The target is a GyrI-like small molecule binding domain-containing protein from Treponema.

Target sequence: MAGYDCTDKQKAETFGLSVMHIPEAEYAVVQLKGPVPDCIHQGWKYVMDTFFPEQGYRHAGTPDFEVYKEGDMYDKNYNMELWVPIIKE

Starting nanobody: EVQLQASGGGLVQAGGSLRLSCAASGSFLRIIYMAWYRQSPGKERELVAKSDGERITYADSVKGRFTISNDAAKNTVDLQMNSLKPEDTAVYYCNALARIRLAGRPVRASVWGQGTQVTVSS

Folding the sequences together gives this model.
């Protein structure tokens, strides 16, 4: 389950991670593609193994979210978001 | 903003009781269900109990010992844990499936709170 995004910089960039700052919190918003739950697991692996250590963030301790969109969540082309609250180390 | 505020964890002797509480607040538009999950070291996170106010589901390992209860007016879910065993030692997570307002827009989301440690000593 691991390694999809960890071994290919081009695949990591198409993963679509962005950082969103809103007044109450800062979030890493990870664009996920693929069937649930695998896409969510791969998103977390990227966040924990790559994004956090390389950019110096940690989980802020407030809630995180799996944000679902319409469509077949078992489709390999299903799109959803993972919202991770972040704070700089 | 959404909050899932969990409390009630701690250290207890086998045979004892603990009550976990989780309160949902902030931009919850409609809660579909609230649940408790747990995760022991080296194991996958497992459902402990889930409630939508009408239907309740328990893991087989906790039936008869744990009771989930909702208060829809307060948007809380409690887990009363009786006859605790060392096997119940885990981090317990509050979870809600809900429509929420996130960054100004309504979304359907699974919301995960911070875990609370329960340790049952023999």
């Amino acid at each position: 389950m691991a390694g999809y995004d960890c071994t290919d910089k081009q695949k990591a960039e198409t993963f679509g991670l962005s950082v969103m700052h809103i007044p109450e919190a800062e979030y890493a918003v990870v664009q996920l593609k693929g069937p649930v739950p695998d896409c969510i697991h791969q998103g977390w692996k990227y966040v924990m193994d790559t994004f956090f250590p390389e950019q110096g963030y940690r989980h802020a301790g407030t809630p995180d979210f799996e944000v679902y969109k319409e469509g077949d969540m078992y489709d390999k082309n299903y799109n959803m978001e993972l919202w991770v609250p972040i704070i700089k180390e | 903003e959404v909050q899932l505020q969990a409390s009630g964890g701690g250290l207890v002797q086998a045979g004892g009781s603990l009550r976990l509480s989780c309160a949902a607040s902030g931009s919850f538009l409609r809660i579909i269900y609230m649940a408790w999950y747990r995760q022991s070291p080296g194991k996958e996170r497992e459902l402990v109990a889930k409630s939508d106010g009408e239907r309740i589901t328990y893991a087989d390992s906790v039936k008869g010992r744990f009771t989930i209860s909702n208060d829809a007016a307060k948007n809380t879910v409690d887990l009363q844990m009786n006859s605790l065993k060392p096997e119940d030692t885990a981090v317990y997570y509050c979870n809600a499936l809900a429509r929420i307002r996130l960054a100004g827009r309504p979304v359907r989301a699974s919301v995960w709170g911070q875990g609370t440690q329960v340790t049952v000593s023999s």

All structures and binding effects described here, however plausible, were computed rather than measured.

The first step was A98G in the nanobody's CDR3 (residues are numbered sequentially along each chain). Ala98 had no consistent contact with the target. The modelled interaction got stronger, and this variant became the template, the design on which further substitutions were made. Gly98 made no consistent contact either, so the contacts don't explain the gain.

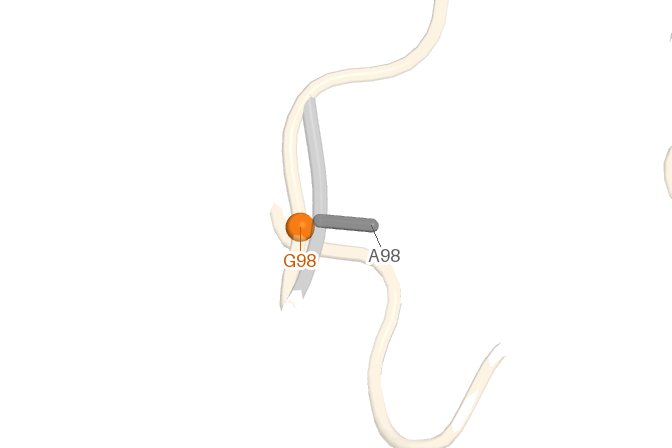
A98G, with no target residue near enough to draw; close-ups show the old side chain in gray, the new in orange and target residues in blue. In every panel, a dashed line is a polar contact in that particular model; the text counts only contacts that most of the models share.

Next came V111Y, at a CDR3 valine that rested against the target's Phe65. The modelled interaction became much weaker, and the substitution was dropped. The nanobody could no longer be placed reliably on the target, perhaps because tyrosine was too bulky to fit beside Phe65.

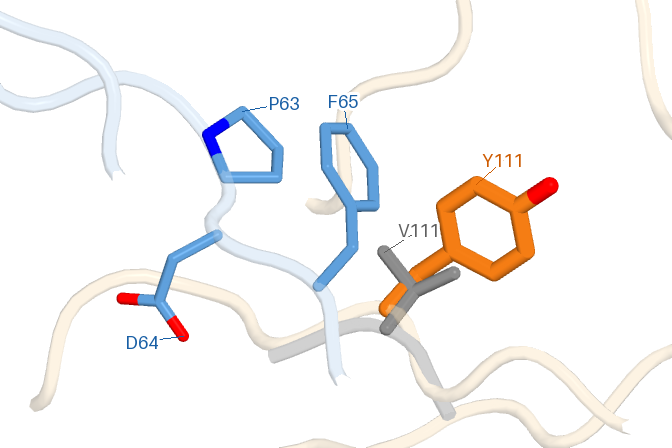
V111Y overlaid on the template's pose, with target Pro63, Asp64 and Phe65.

In E54G+L97F+A103K, only one of the replaced residues had steady contacts: Ala103 of CDR3, against target Ile22 and Trp83. This step strengthened the modelled interaction, and all three substitutions entered the template. Lys103 hydrogen-bonded to the backbone of target Ala25 and lay against Tyr27 and Trp83, which suits a long aliphatic chain with a polar tip. The binder's Phe97 reached target Tyr68, while Gly54 in CDR2 stayed out of contact. The credit can't be assigned to any one substitution.

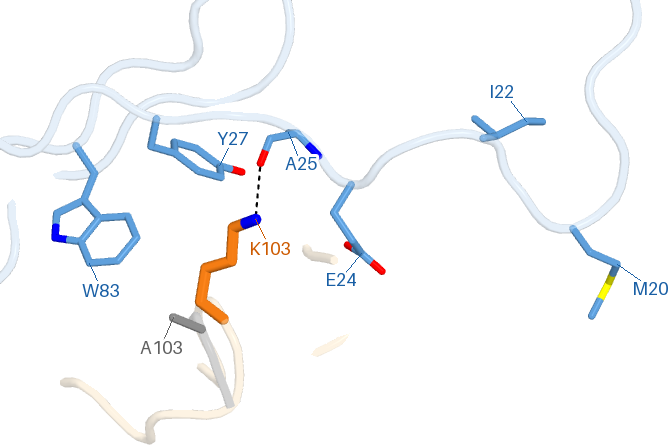
A103K among target Ile22, Glu24, Ala25, Tyr27 and Trp83.

L102G removed a CDR3 side chain that nestled against target Phe65 and Trp83. The result was a far weaker modelled interaction, so the template kept its leucine. No dependable binding arrangement emerged, probably because glycine left a hydrophobic space unfilled.

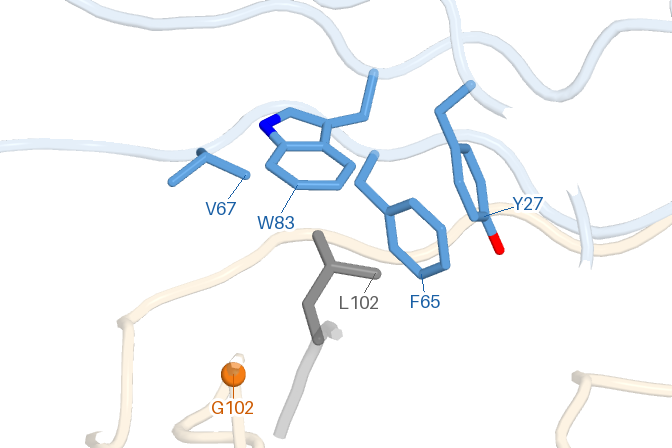
L102G overlaid on the template's pose, with target Tyr27, Phe65, Val67 and Trp83.

R105N replaced the CDR3 arginine that formed a salt bridge with target Glu81. The modelled interaction was essentially unchanged, and the template stayed as it was. Asn105 found no lasting partner, which suggests that the salt bridge contributed little, as is common when water competes for charged groups.

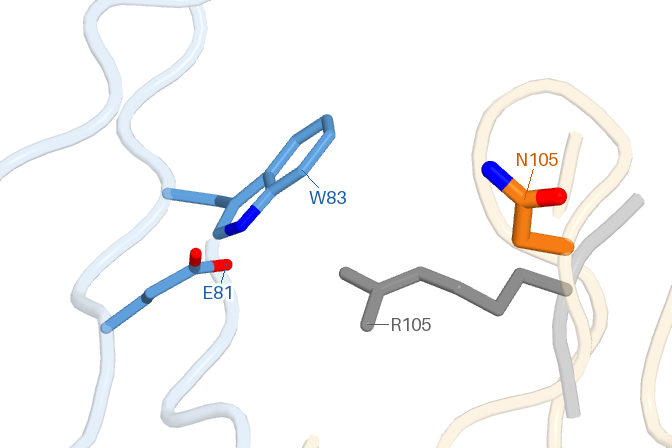
R105N beside target Glu81 and Trp83.

F97L+K103R+R108K altered three CDR3 residues. Phe97 touched target Tyr68, Lys103 engaged target Ala25, Tyr27 and Trp83, and Arg108 shared a backbone hydrogen bond with Tyr68. Together the substitutions weakened the modelled interaction and were discarded. Arg103 kept the lysine's contacts and added a salt bridge to target Glu24, Lys108 kept the backbone bond, and Leu97 lost touch with Tyr68. That lost packing is a possible cause, though it wasn't tested alone.

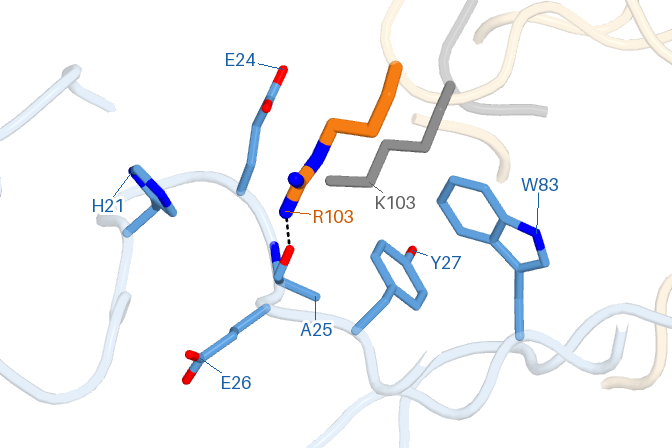
K103R with target Glu24, Ala25, Tyr27 and Trp83.

L102F put an aromatic ring in place of the leucine lying against target Phe65 and Trp83. The modelled interaction weakened sharply, and Leu102 stayed. The variant had no trustworthy placement. Taken with the glycine result, this suggests a site that needs a particular size and shape.

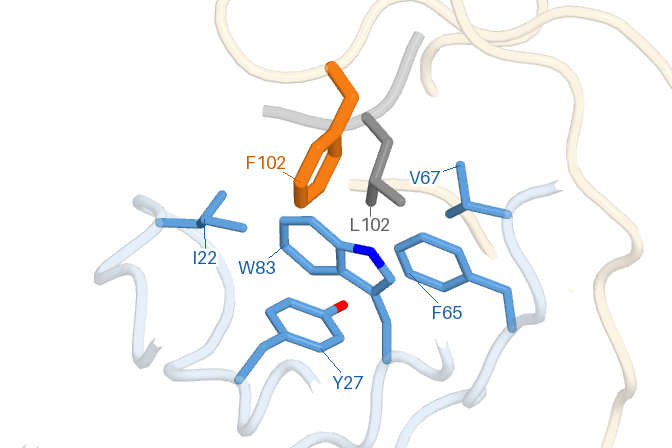
L102F with target Ile22, Tyr27, Phe65, Val67 and Trp83.

R108Y changed the residue whose backbone paired with that of target Tyr68. It made no real difference to the modelled interaction and was not adopted. Tyr108 formed the same hydrogen bond, presumably because a main-chain contact asks little of the side chain.

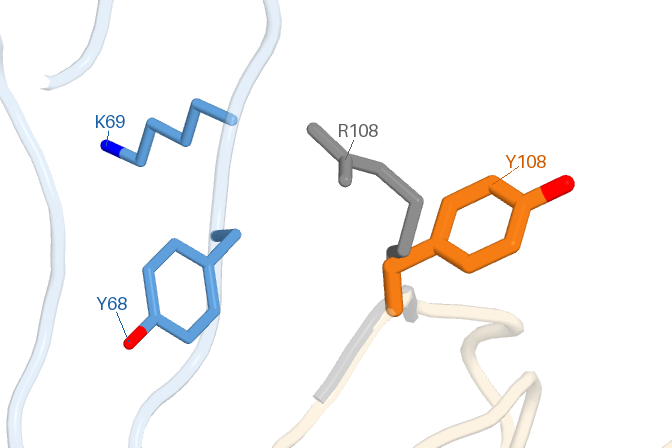
R108Y next to target Tyr68 and Lys69.

With F97P, proline replaced the phenylalanine leaning on target Tyr68. A much weaker modelled interaction followed, and the template was left alone. The complex could not be modelled with confidence. Since leucine here had allowed a defined complex without touching Tyr68, proline may have distorted the backbone at the base of CDR3.

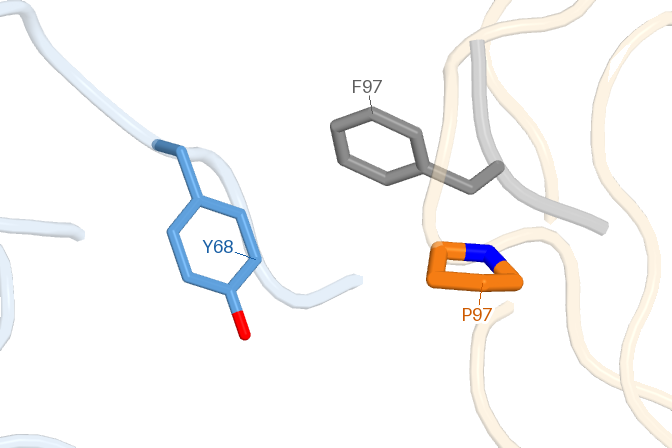
F97P overlaid on the template's pose, with target Tyr68.

The next step was P106D+S110I, both in CDR3. Pro106 had no regular target contact, while Ser110 lay against target Glu66 and hydrogen-bonded to it backbone to backbone. The modelled interaction grew stronger, and the pair joined the template. Ile110 kept the serine's contacts and also reached target Tyr68, whereas Asp106 had no steady partner. A β-branched residue plausibly suits pairing with a target strand, but a contribution from Asp106 can't be excluded.

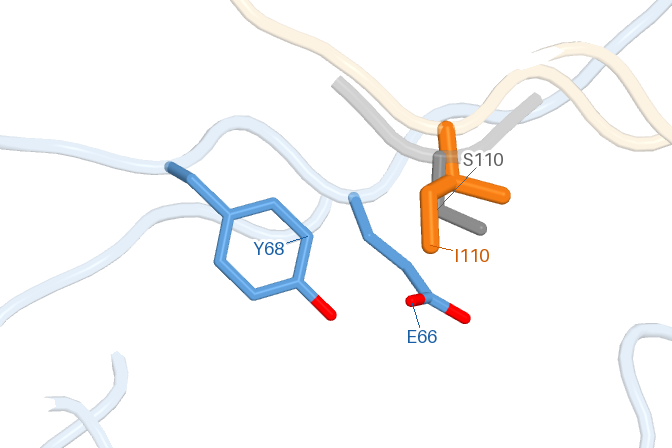
S110I with target Glu66 and Tyr68.

R105Y+R108F made aromatics of the arginines that bridged to target Glu81 and bonded to the backbone of target Tyr68. The modelled interaction came out weaker, so both arginines remained. Phe108 preserved the backbone bond, and Tyr105 lost the salt bridge. Similar contact changes had been harmless singly in the previous template, so the contacts don't readily explain this result.

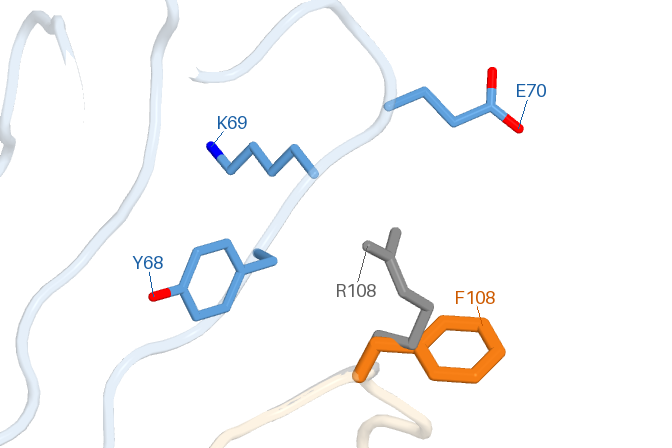
R108F near target Tyr68, Lys69 and Glu70.

I110T put a smaller, polar residue where isoleucine touched target Glu66 and Tyr68. The modelled interaction held about level, and the template retained Ile110. Thr110 kept the backbone bond and packing with Glu66 but lost Tyr68. Meanwhile the binder's Phe97 regained a Tyr68 contact that this template lacked, and its Val111 met target Pro63. These contacts may have compensated, or β-branching may be what matters here.

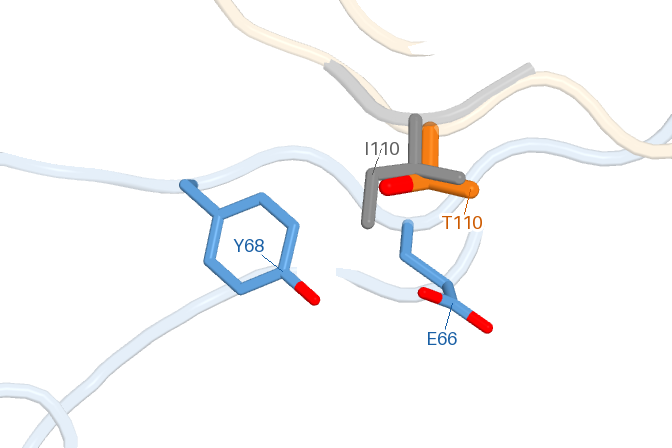
I110T with target Glu66 and Tyr68.

I56L+K103L+I110S came next. Ile56 in CDR2 had no stable contact, and Ile110 touched target Glu66 and Tyr68. In this template Lys103 formed a salt bridge with target Glu24, besides engaging Ala25, Tyr27 and Trp83. The step weakened the modelled interaction and was set aside. Leu103 still met both aromatic rings but lost the polar bonds, Ser110 lost Tyr68, and Leu56 stayed out of contact. Either loss could account for the decline.

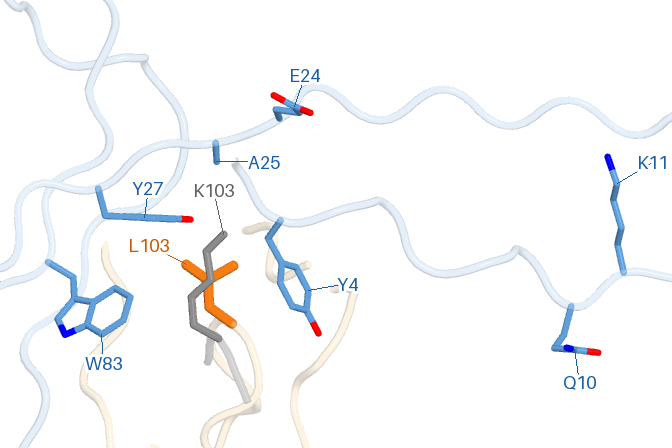
K103L with nearby target residues, including Glu24, Ala25, Tyr27 and Trp83.

L102M exchanged the leucine on target Phe65 and Trp83 for an unbranched residue of similar size. The modelled interaction got far weaker, and leucine was again retained. Met102 touched the same residues, although the binder's Lys103 no longer rested on target Tyr27. That small difference hardly explains so large a drop, but all the replacements at 102 point to a need for leucine's branched shape.

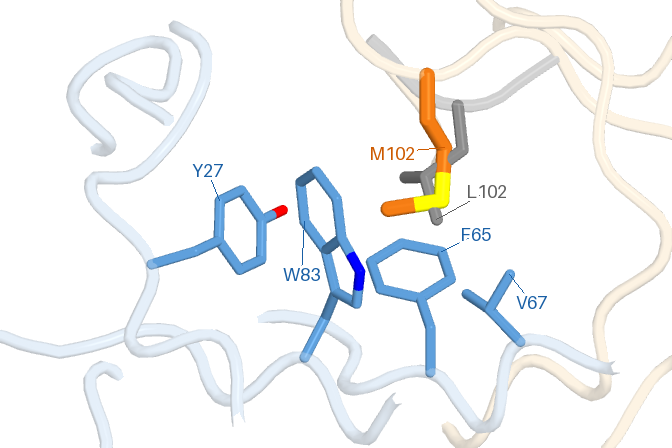
L102M with target Tyr27, Phe65, Val67 and Trp83.

K103S+R105M+A109D changed the lysine engaging target Glu24, Ala25, Tyr27 and Trp83, the arginine paired with target Glu81, and a CDR3 alanine sitting on target Val67. This left the modelled interaction much weaker, and nothing was carried forward. There was no reliable complex to inspect. Placing a charged aspartate against Val67 could be costly, as could shortening the lysine, but the effects weren't separated.

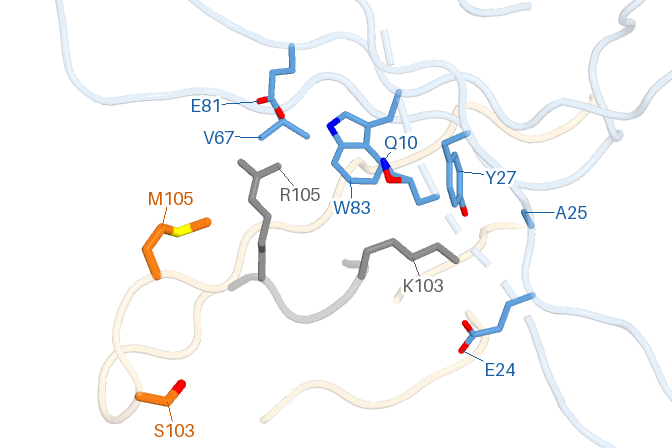
K103S+R105M overlaid on the template's pose, with target Glu24, Ala25, Tyr27, Val67, Glu81 and Trp83.

K103L+R105N+V111H changed the same lysine and arginine, along with the valine against target Phe65. The modelled interaction weakened greatly, and the template stood. The variant's position on the target was uncertain. His111 is a reasonable suspect, given the earlier tyrosine result and the milder steps containing K103L or R105N, though it was not isolated.

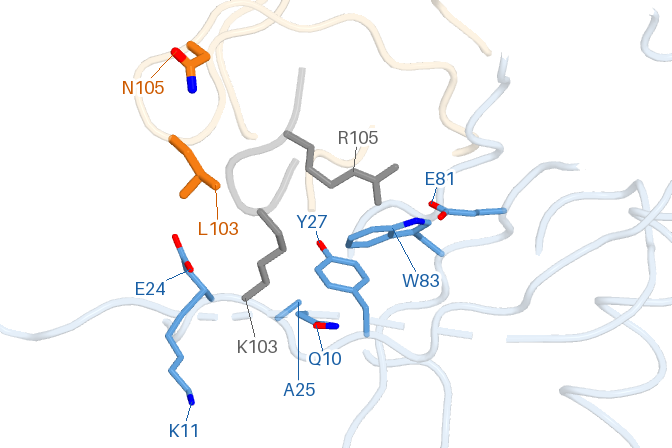
K103L+R105N overlaid on the template's pose, with target Glu24, Ala25, Tyr27, Glu81 and Trp83.

V107I added one carbon to the CDR3 valine in contact with target Val67. The modelled interaction became far weaker, and the substitution was rejected. No convincing placement was found, which may mean that the fit against Val67 left no spare room.

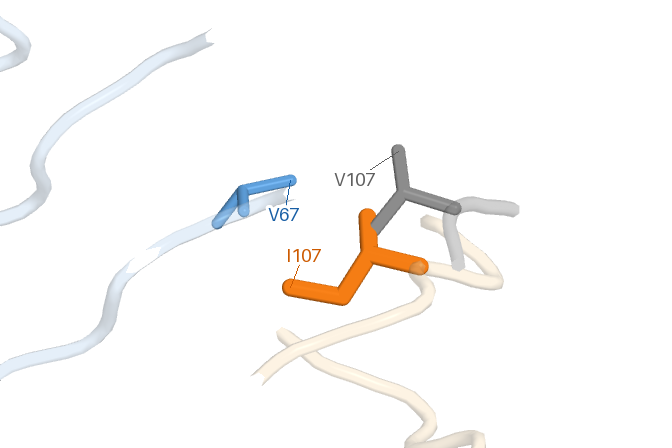
V107I beside target Val67.

The best design overall was the template carrying E54G+L97F+A98G+A103K+P106D+S110I. Its modelled interaction was much stronger than the starting nanobody's, and its interface was predicted with confidence.

Final sequence: EVQLQASGGGLVQAGGSLRLSCAASGSFLRIIYMAWYRQSPGKERELVAKSDGGRITYADSVKGRFTISNDAAKNTVDLQMNSLKPEDTAVYYCNAFGRIRLKGRDVRAIVWGQGTQVTVSS

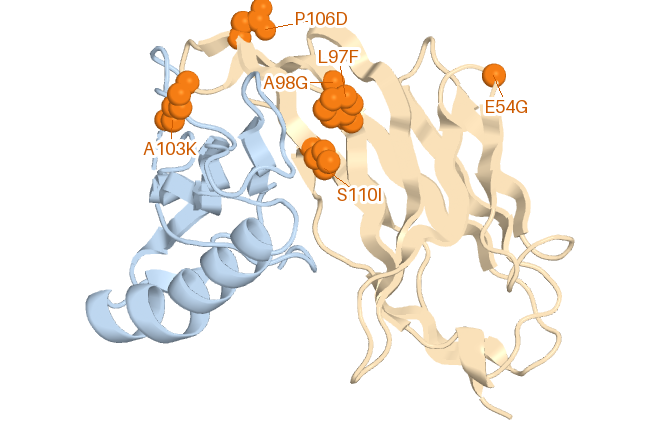
The final complex, with the target in pale blue, the binder in pale orange and side chains that differ from the start as orange spheres.

For this target, the predictions favored a binder whose CDR3 and adjoining framework run along a target strand, with the backbones of Arg108, Ile110 and Trp112 bonded to target Tyr68, Glu66 and Asp64, respectively. Closely fitted aliphatic side chains appeared to carry the interface: Leu102 on target Phe65 and Trp83, Val111 on Phe65, and Val107 and Ala109 on target Val67. The binder's Val2 and Ile100 also touched Phe65 but were never varied.

Lysine at binder position 103 combined aromatic packing with polar bonds to target Glu24 and Ala25, though support for it and for Phe97 came from combined steps. The predictions also favored glycine at 98 and accepted either isoleucine or threonine at 110. Positions 105 and 108 each tolerated a single substitution, but not aromatics at both. They argued most strongly against replacing Leu102, enlarging Val107 or Val111 and putting proline at 97, and less certainly against a charge at 109.